# A nanobody on the helical face of petunia actin-depolymerizing factor 1

The surface covered by this nanobody centred on one helix of actin-depolymerizing factor 1 from Petunia hybrida, together with neighbouring strands and loops. It offered exposed hydrophobic side chains with charged ones close by.

Target sequence: MANAASGMAVHDDCKLRFLELKAKRTHRFIVYKIEEKQKQVVVEKIGEPTESYEDFAASLPENECRYAVYDFDFVTAENCQKSRIFFIAWCPDTARVRSKMIYASSKDRFKRELDGIQVELQACDPTEMGLDVIQSRAN

Starting nanobody: QLQLVESGGGLVQAGGSLRLSCTASGSPEIMGWFRQGPGKEREFVAVILIELGITYYVDSVKGRFTISRDNAKNTLYLQMNSLKSEDTAVYYCAAALDVFDWDDPYWGKGTRVTVSS

All structures and binding outcomes here were predicted, not measured. Numbering runs sequentially along each chain rather than by an antibody scheme. Each mutant carried replacements in the binder and was compared with the template, the best design up to that point.

## The helix flank and the charged rim

The first mutant was L49I+L52M+D101A. Binder Leu49 had rested on target Met101 and Ser105, while Leu52 grazed target Ala104 and Ser105, and Asp101 grazed target Lys39. In silico, the set left affinity unaltered, and it was not kept. Binder Ile49 touched only target Met101, Met52 settled on target Ala104, and Ala101 made no lasting contact. Gains may have offset losses, which included the salt bridge from binder Asp98 to target Lys39.

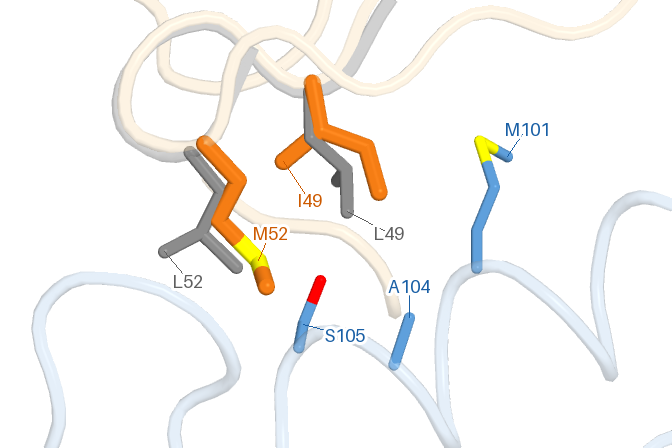
L49I and L52M beside target Met101, Ala104 and Ser105, with old side chains gray, new ones orange and target residues blue. Throughout, dashed lines are the polar contacts of just the one model drawn; the discussion ignores those that don't recur across predictions.

E51R replaced a glutamate that brushed target Ala4. With it in place, the modelled target was engaged about as well as by the template, which stayed. Binder Arg51 only skimmed target Ser6 and Ser105, suggesting a peripheral position. Binder Asp103 lost its salt bridge to target Arg98 without evident net cost.

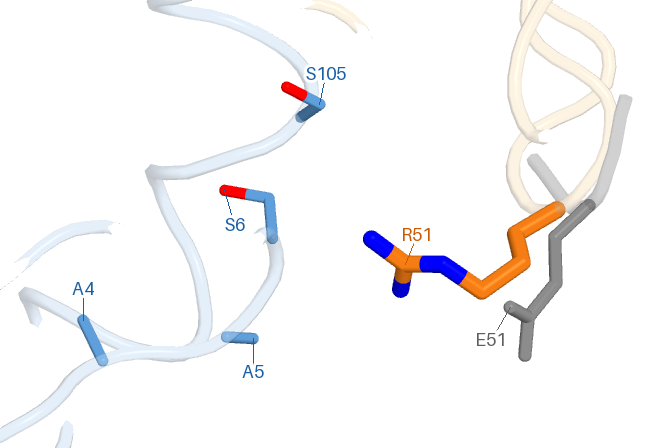
E51R with target Ala4, Ala5, Ser6 and Ser105.

L49I was next tried alone, changing the leucine that lay against target Met101 and Ser105. Relative to the template, it was predicted to bind about the same and was set aside. Isoleucine retained only target Met101, so either aliphatic shape seemed adequate there.

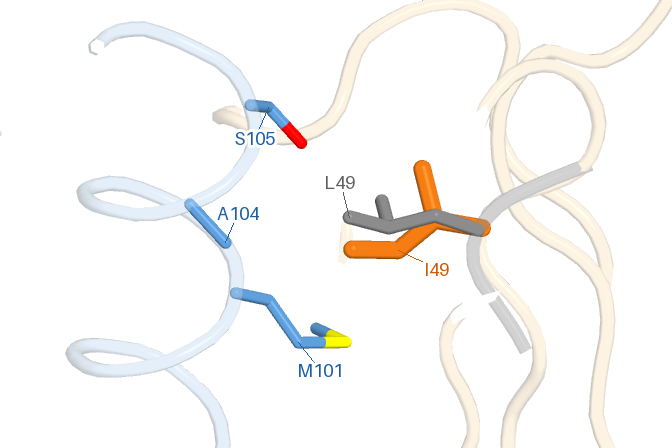
L49I with target Met101, Ala104 and Ser105.

D103Y removed the aspartate that leaned on target Arg98 and paired with its charge. Computed affinity fell, and the aspartate stayed. Tyrosine hydrogen-bonded to target Glu36 and Arg98, but the salt bridges to target Arg98 and Lys39 disappeared, and binder Phe44 left target Val97. Those combined losses may have outweighed the new bonds.

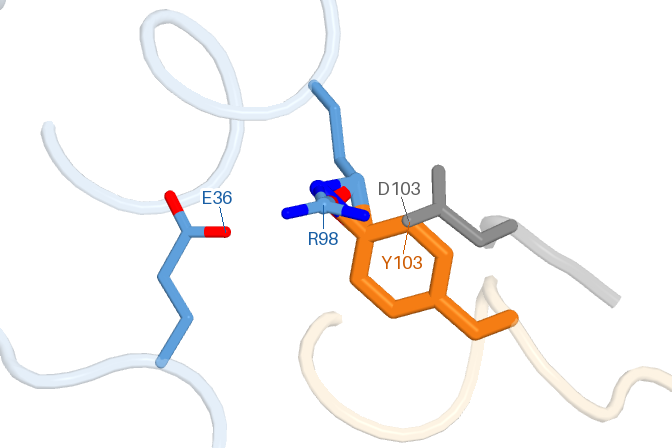
D103Y with target Glu36 and Arg98.

## The pocket between helix and strands

F100W changed a ring that nestled among target Met8, Ile34, Glu36, Lys39 and Ile102, its backbone hydrogen-bonded to target Arg98. With tryptophan in place, the target was predicted to be engaged better, and this mutant became the template. Binder Trp100 kept the same partners, so its larger ring probably filled the pocket more completely.

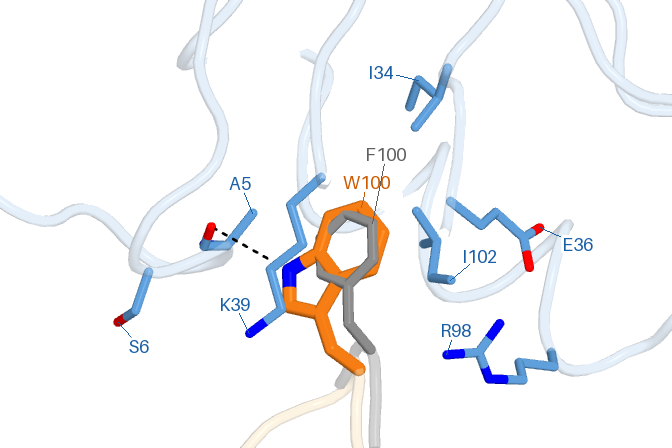
F100W with target residues including Ile34, Glu36, Lys39, Arg98 and Ile102.

V99L lengthened a valine seated on target Met101 and Ile102. Relative to the template, it was expected to bind far worse and was dropped. Leucine reached the same residues, while binder Tyr56 lost target Val97. A snug site may have suited the shorter, β-branched valine, although the contacts hardly explained so large a decline.

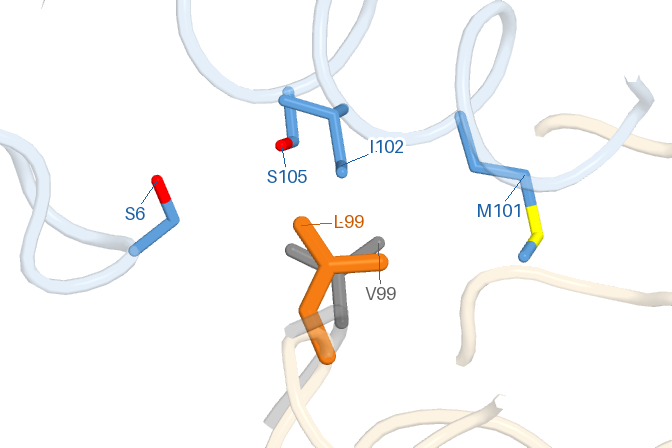
V99L with target Ser6, Met101, Ile102 and Ser105.

V47F+W100D+D103E replaced the valine on target Met101, the pocket tryptophan and the aspartate paired with target Arg98. In silico, the combination lowered affinity, and it was not kept. The binder adopted a different pose, its Asp100 pairing with target Arg96 instead of occupying the pocket. Binder Phe47 touched target Met101 and Ser105, while Glu103 had no stable partner. Losing the aromatic ring was a plausible cause, but was not tested alone.

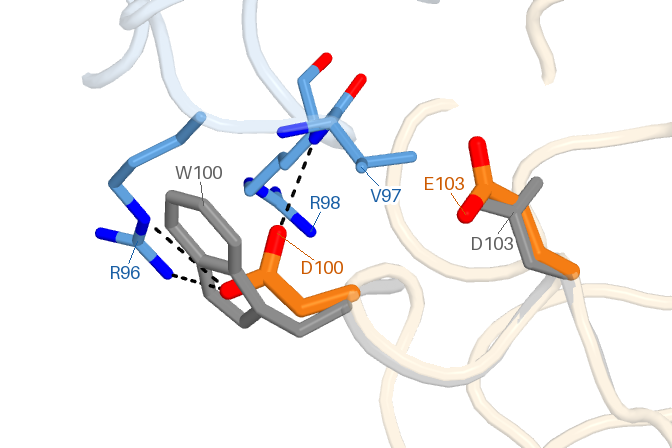
W100D and D103E with target Arg96, Val97 and Arg98, the old binder overlaid on the new pose.

## The exposed face of the helix

W102Y exchanged a ring lying against target Met101. With tyrosine in place, predicted engagement matched that of the template, which was retained. Binder Tyr102 spanned target Val97, Arg98 and Met101. Either aromatic apparently served, and touching more residues brought no clear advantage.

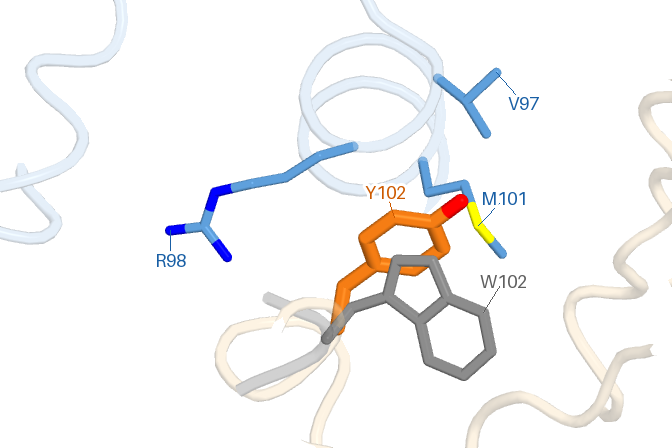
W102Y with target Val97, Arg98 and Met101.

Y56A+V99M+W102M altered side chains that all met target Met101. The tyrosine had also covered target Val97 and Lys100, and the valine target Ile102. Relative to the template, the mutant was predicted to bind far worse and was discarded. Binder Ala56 reached only target Val97, Met99 added target Ser105, and Met102 made no steady contact. Stripping aromatic cover from the helix and enlarging binder position 99 could both have contributed.

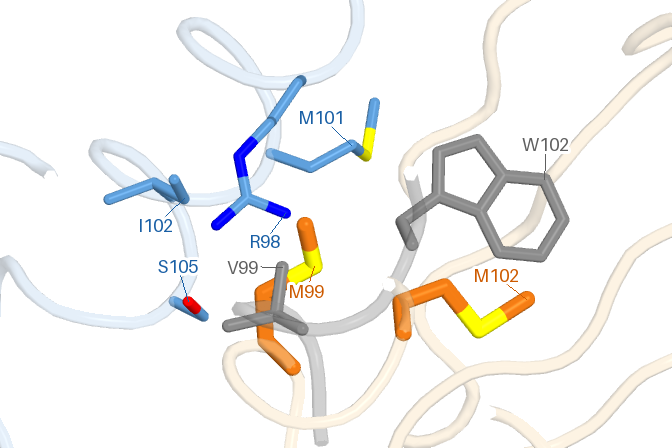
V99M and W102M with target Arg98, Met101, Ile102 and Ser105.

E51M+Y56V+D103W replaced a glutamate without a steady partner, the same tyrosine, and the aspartate bridging to target Arg98. Computed affinity dropped sharply, so the template stood. Binder Met51 stayed free, Val56 retained the tyrosine's partners, and Trp103 lay against target Arg98 without a salt bridge. The smaller side chain at 56 and the bulky, neutral one at 103 were reasonable suspects, though their effects could not be separated.

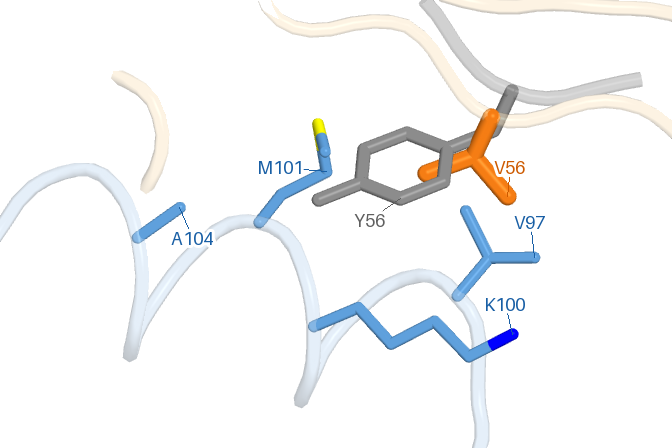
Y56V with target Val97, Lys100, Met101 and Ala104.

## The central methionine and its surroundings

E51R returned on the Trp100 template, where the glutamate had no lasting target contact. With arginine in place, the modelled target was engaged slightly better, and this mutant became the template. Binder Arg51 had no lasting contact either, leaving the small gain unexplained.

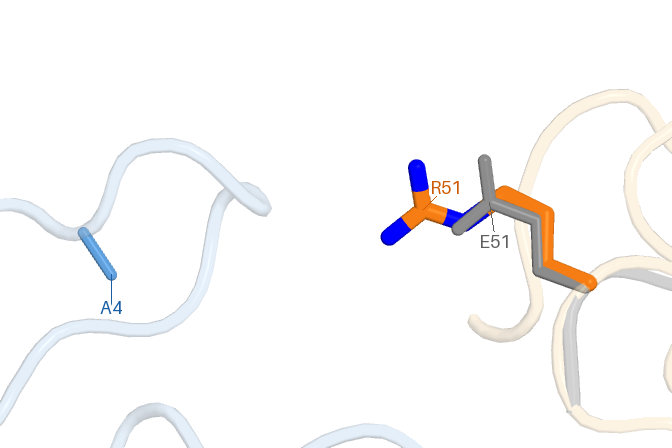
E51R with target Ala4.

V47W enlarged the valine resting on target Met101. Relative to the template, it was expected to bind far worse and was rejected. Tryptophan still touched that methionine, but binder Leu49 and Tyr56 lost it, and binder Val99 lost target Ile102. The bulky ring probably pried its neighbours off the helix.

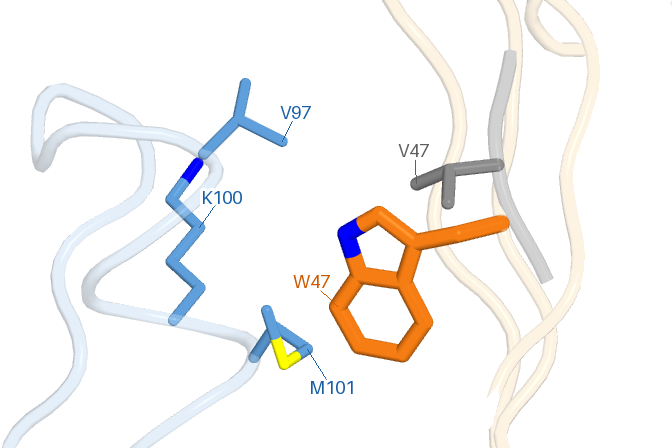
V47W with target Val97, Lys100 and Met101.

V47D put a charge in place of the same valine on target Met101. In silico, it lowered affinity greatly, and valine stayed. Aspartate preserved the contact, but burying a carboxylate against a nonpolar side chain likely carried a heavy desolvation cost.

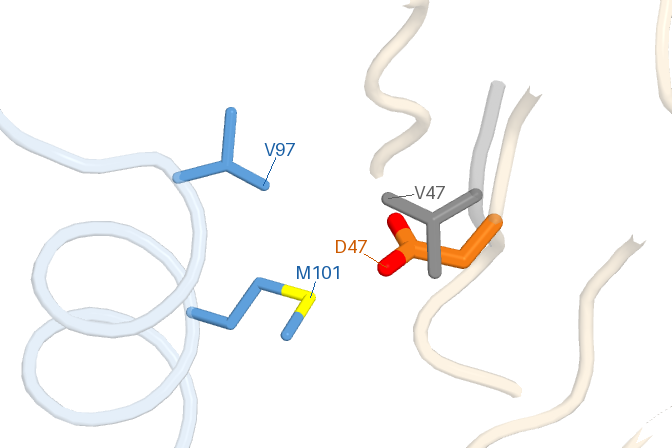
V47D with target Val97 and Met101.

L52N replaced a leucine that now sat on target Ala104. With asparagine in place, predicted engagement was far worse, so leucine was retained. Binder Asn52 only brushed that alanine, while Trp100 lost target Met8 and Trp102 lost target Met101. Since methionine had been tolerated in the first mutant, the position seemed to prefer a nonpolar side chain.

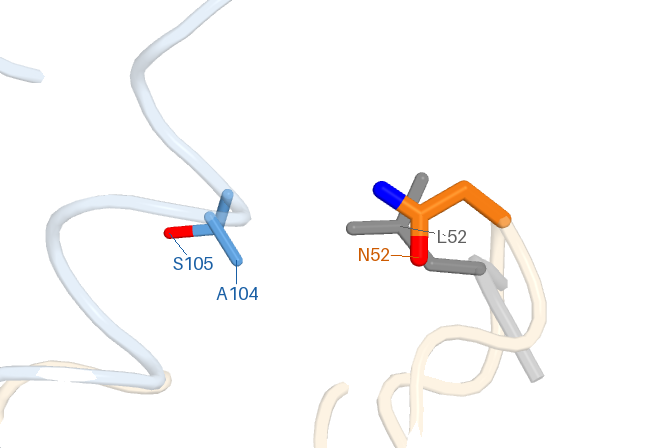
L52N with target Ala104 and Ser105.

P28A+L49I+D98S changed a proline with no steady partner, the leucine on target Met101 and an aspartate grazing target Ser6. Relative to the template, the mutant was predicted to bind better, and all three replacements were carried forward. Binder Ile49 held target Met101, Ala28 and Ser98 made no stable contacts, and Arg51 gained a hydrogen bond to the backbone of target Ser105. L49I alone had been neutral on an earlier template, so altered loop shape may have helped, but no single replacement could be credited.

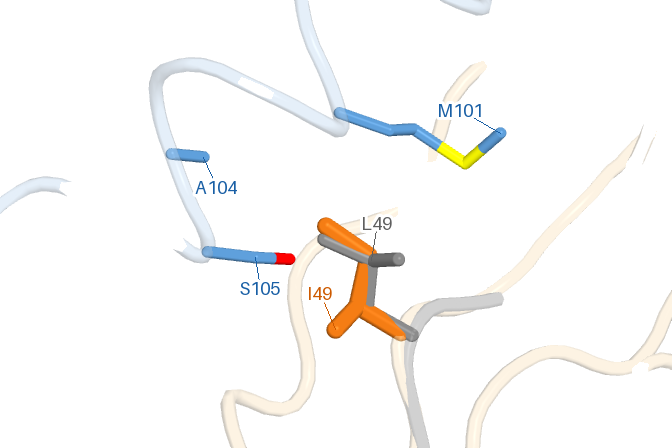
L49I with target Met101, Ala104 and Ser105.

D101E lengthened an aspartate that lacked a regular target partner. Computed affinity was essentially unaltered, and the template stayed. Glutamate found no partner either, consistent with a position outside the interface. Binder Leu52 lost target Ala104 without apparent penalty.

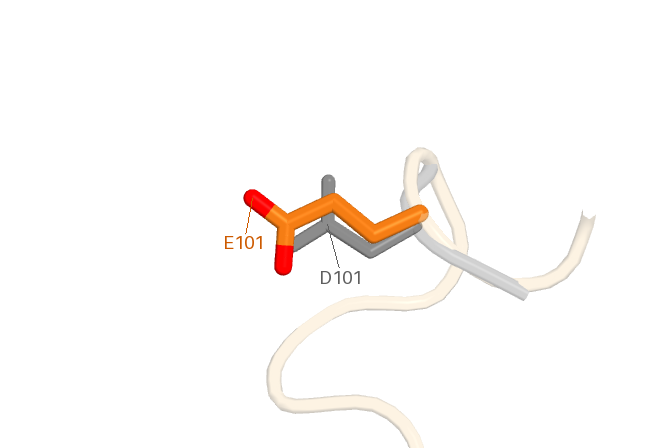
D101E, with no target residue near enough to be drawn.

I30A trimmed an isoleucine touching target Met101. With alanine in place, the target was predicted to be engaged slightly better, and the replacement was kept. Binder Ala30 still reached the methionine and Trp102 gained target Arg98, although other contacts lapsed, including the hydrogen bond from binder Arg51. Relief of crowding was one possible reason.

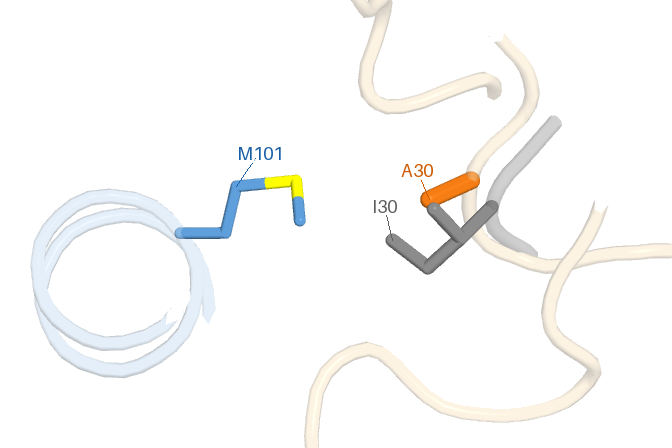
I30A with target Met101.

## The whole interface

The best design carried P28A+I30A+L49I+E51R+D98S+F100W. It was predicted to bind far better than the start, with a confidently modelled interface.

Final sequence: QLQLVESGGGLVQAGGSLRLSCTASGSAEAMGWFRQGPGKEREFVAVIIIRLGITYYVDSVKGRFTISRDNAKNTLYLQMNSLKSEDTAVYYCAAALSVWDWDDPYWGKGTRVTVSS

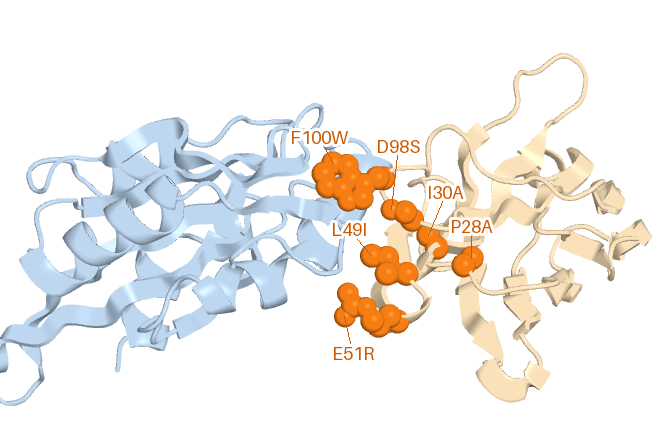
The final complex, with the target pale blue, the binder pale orange and side chains that differ from the start as orange spheres.

The predictions favored a close-fitting hydrophobic collar around target Met101. On the binder, this meant valines at 47 and 99, leucine or isoleucine at 49 and, by a small margin, alanine at 30. Tyr56 and an aromatic at 102 completed the collar, although they were only replaced by non-aromatic residues in combined mutants. Nearby, binder Phe44 covered target Val97, and tryptophan at binder position 100 best suited the pocket by target Met8, Ile34 and Ile102.

At the rim, the predictions favored a nonpolar residue at binder position 52, aspartate at 103 beside target Arg98 and, weakly, arginine at 51. They argued against great bulk or negative charge at 47, a longer side chain at 99, asparagine at 52 and large aromatics at 103.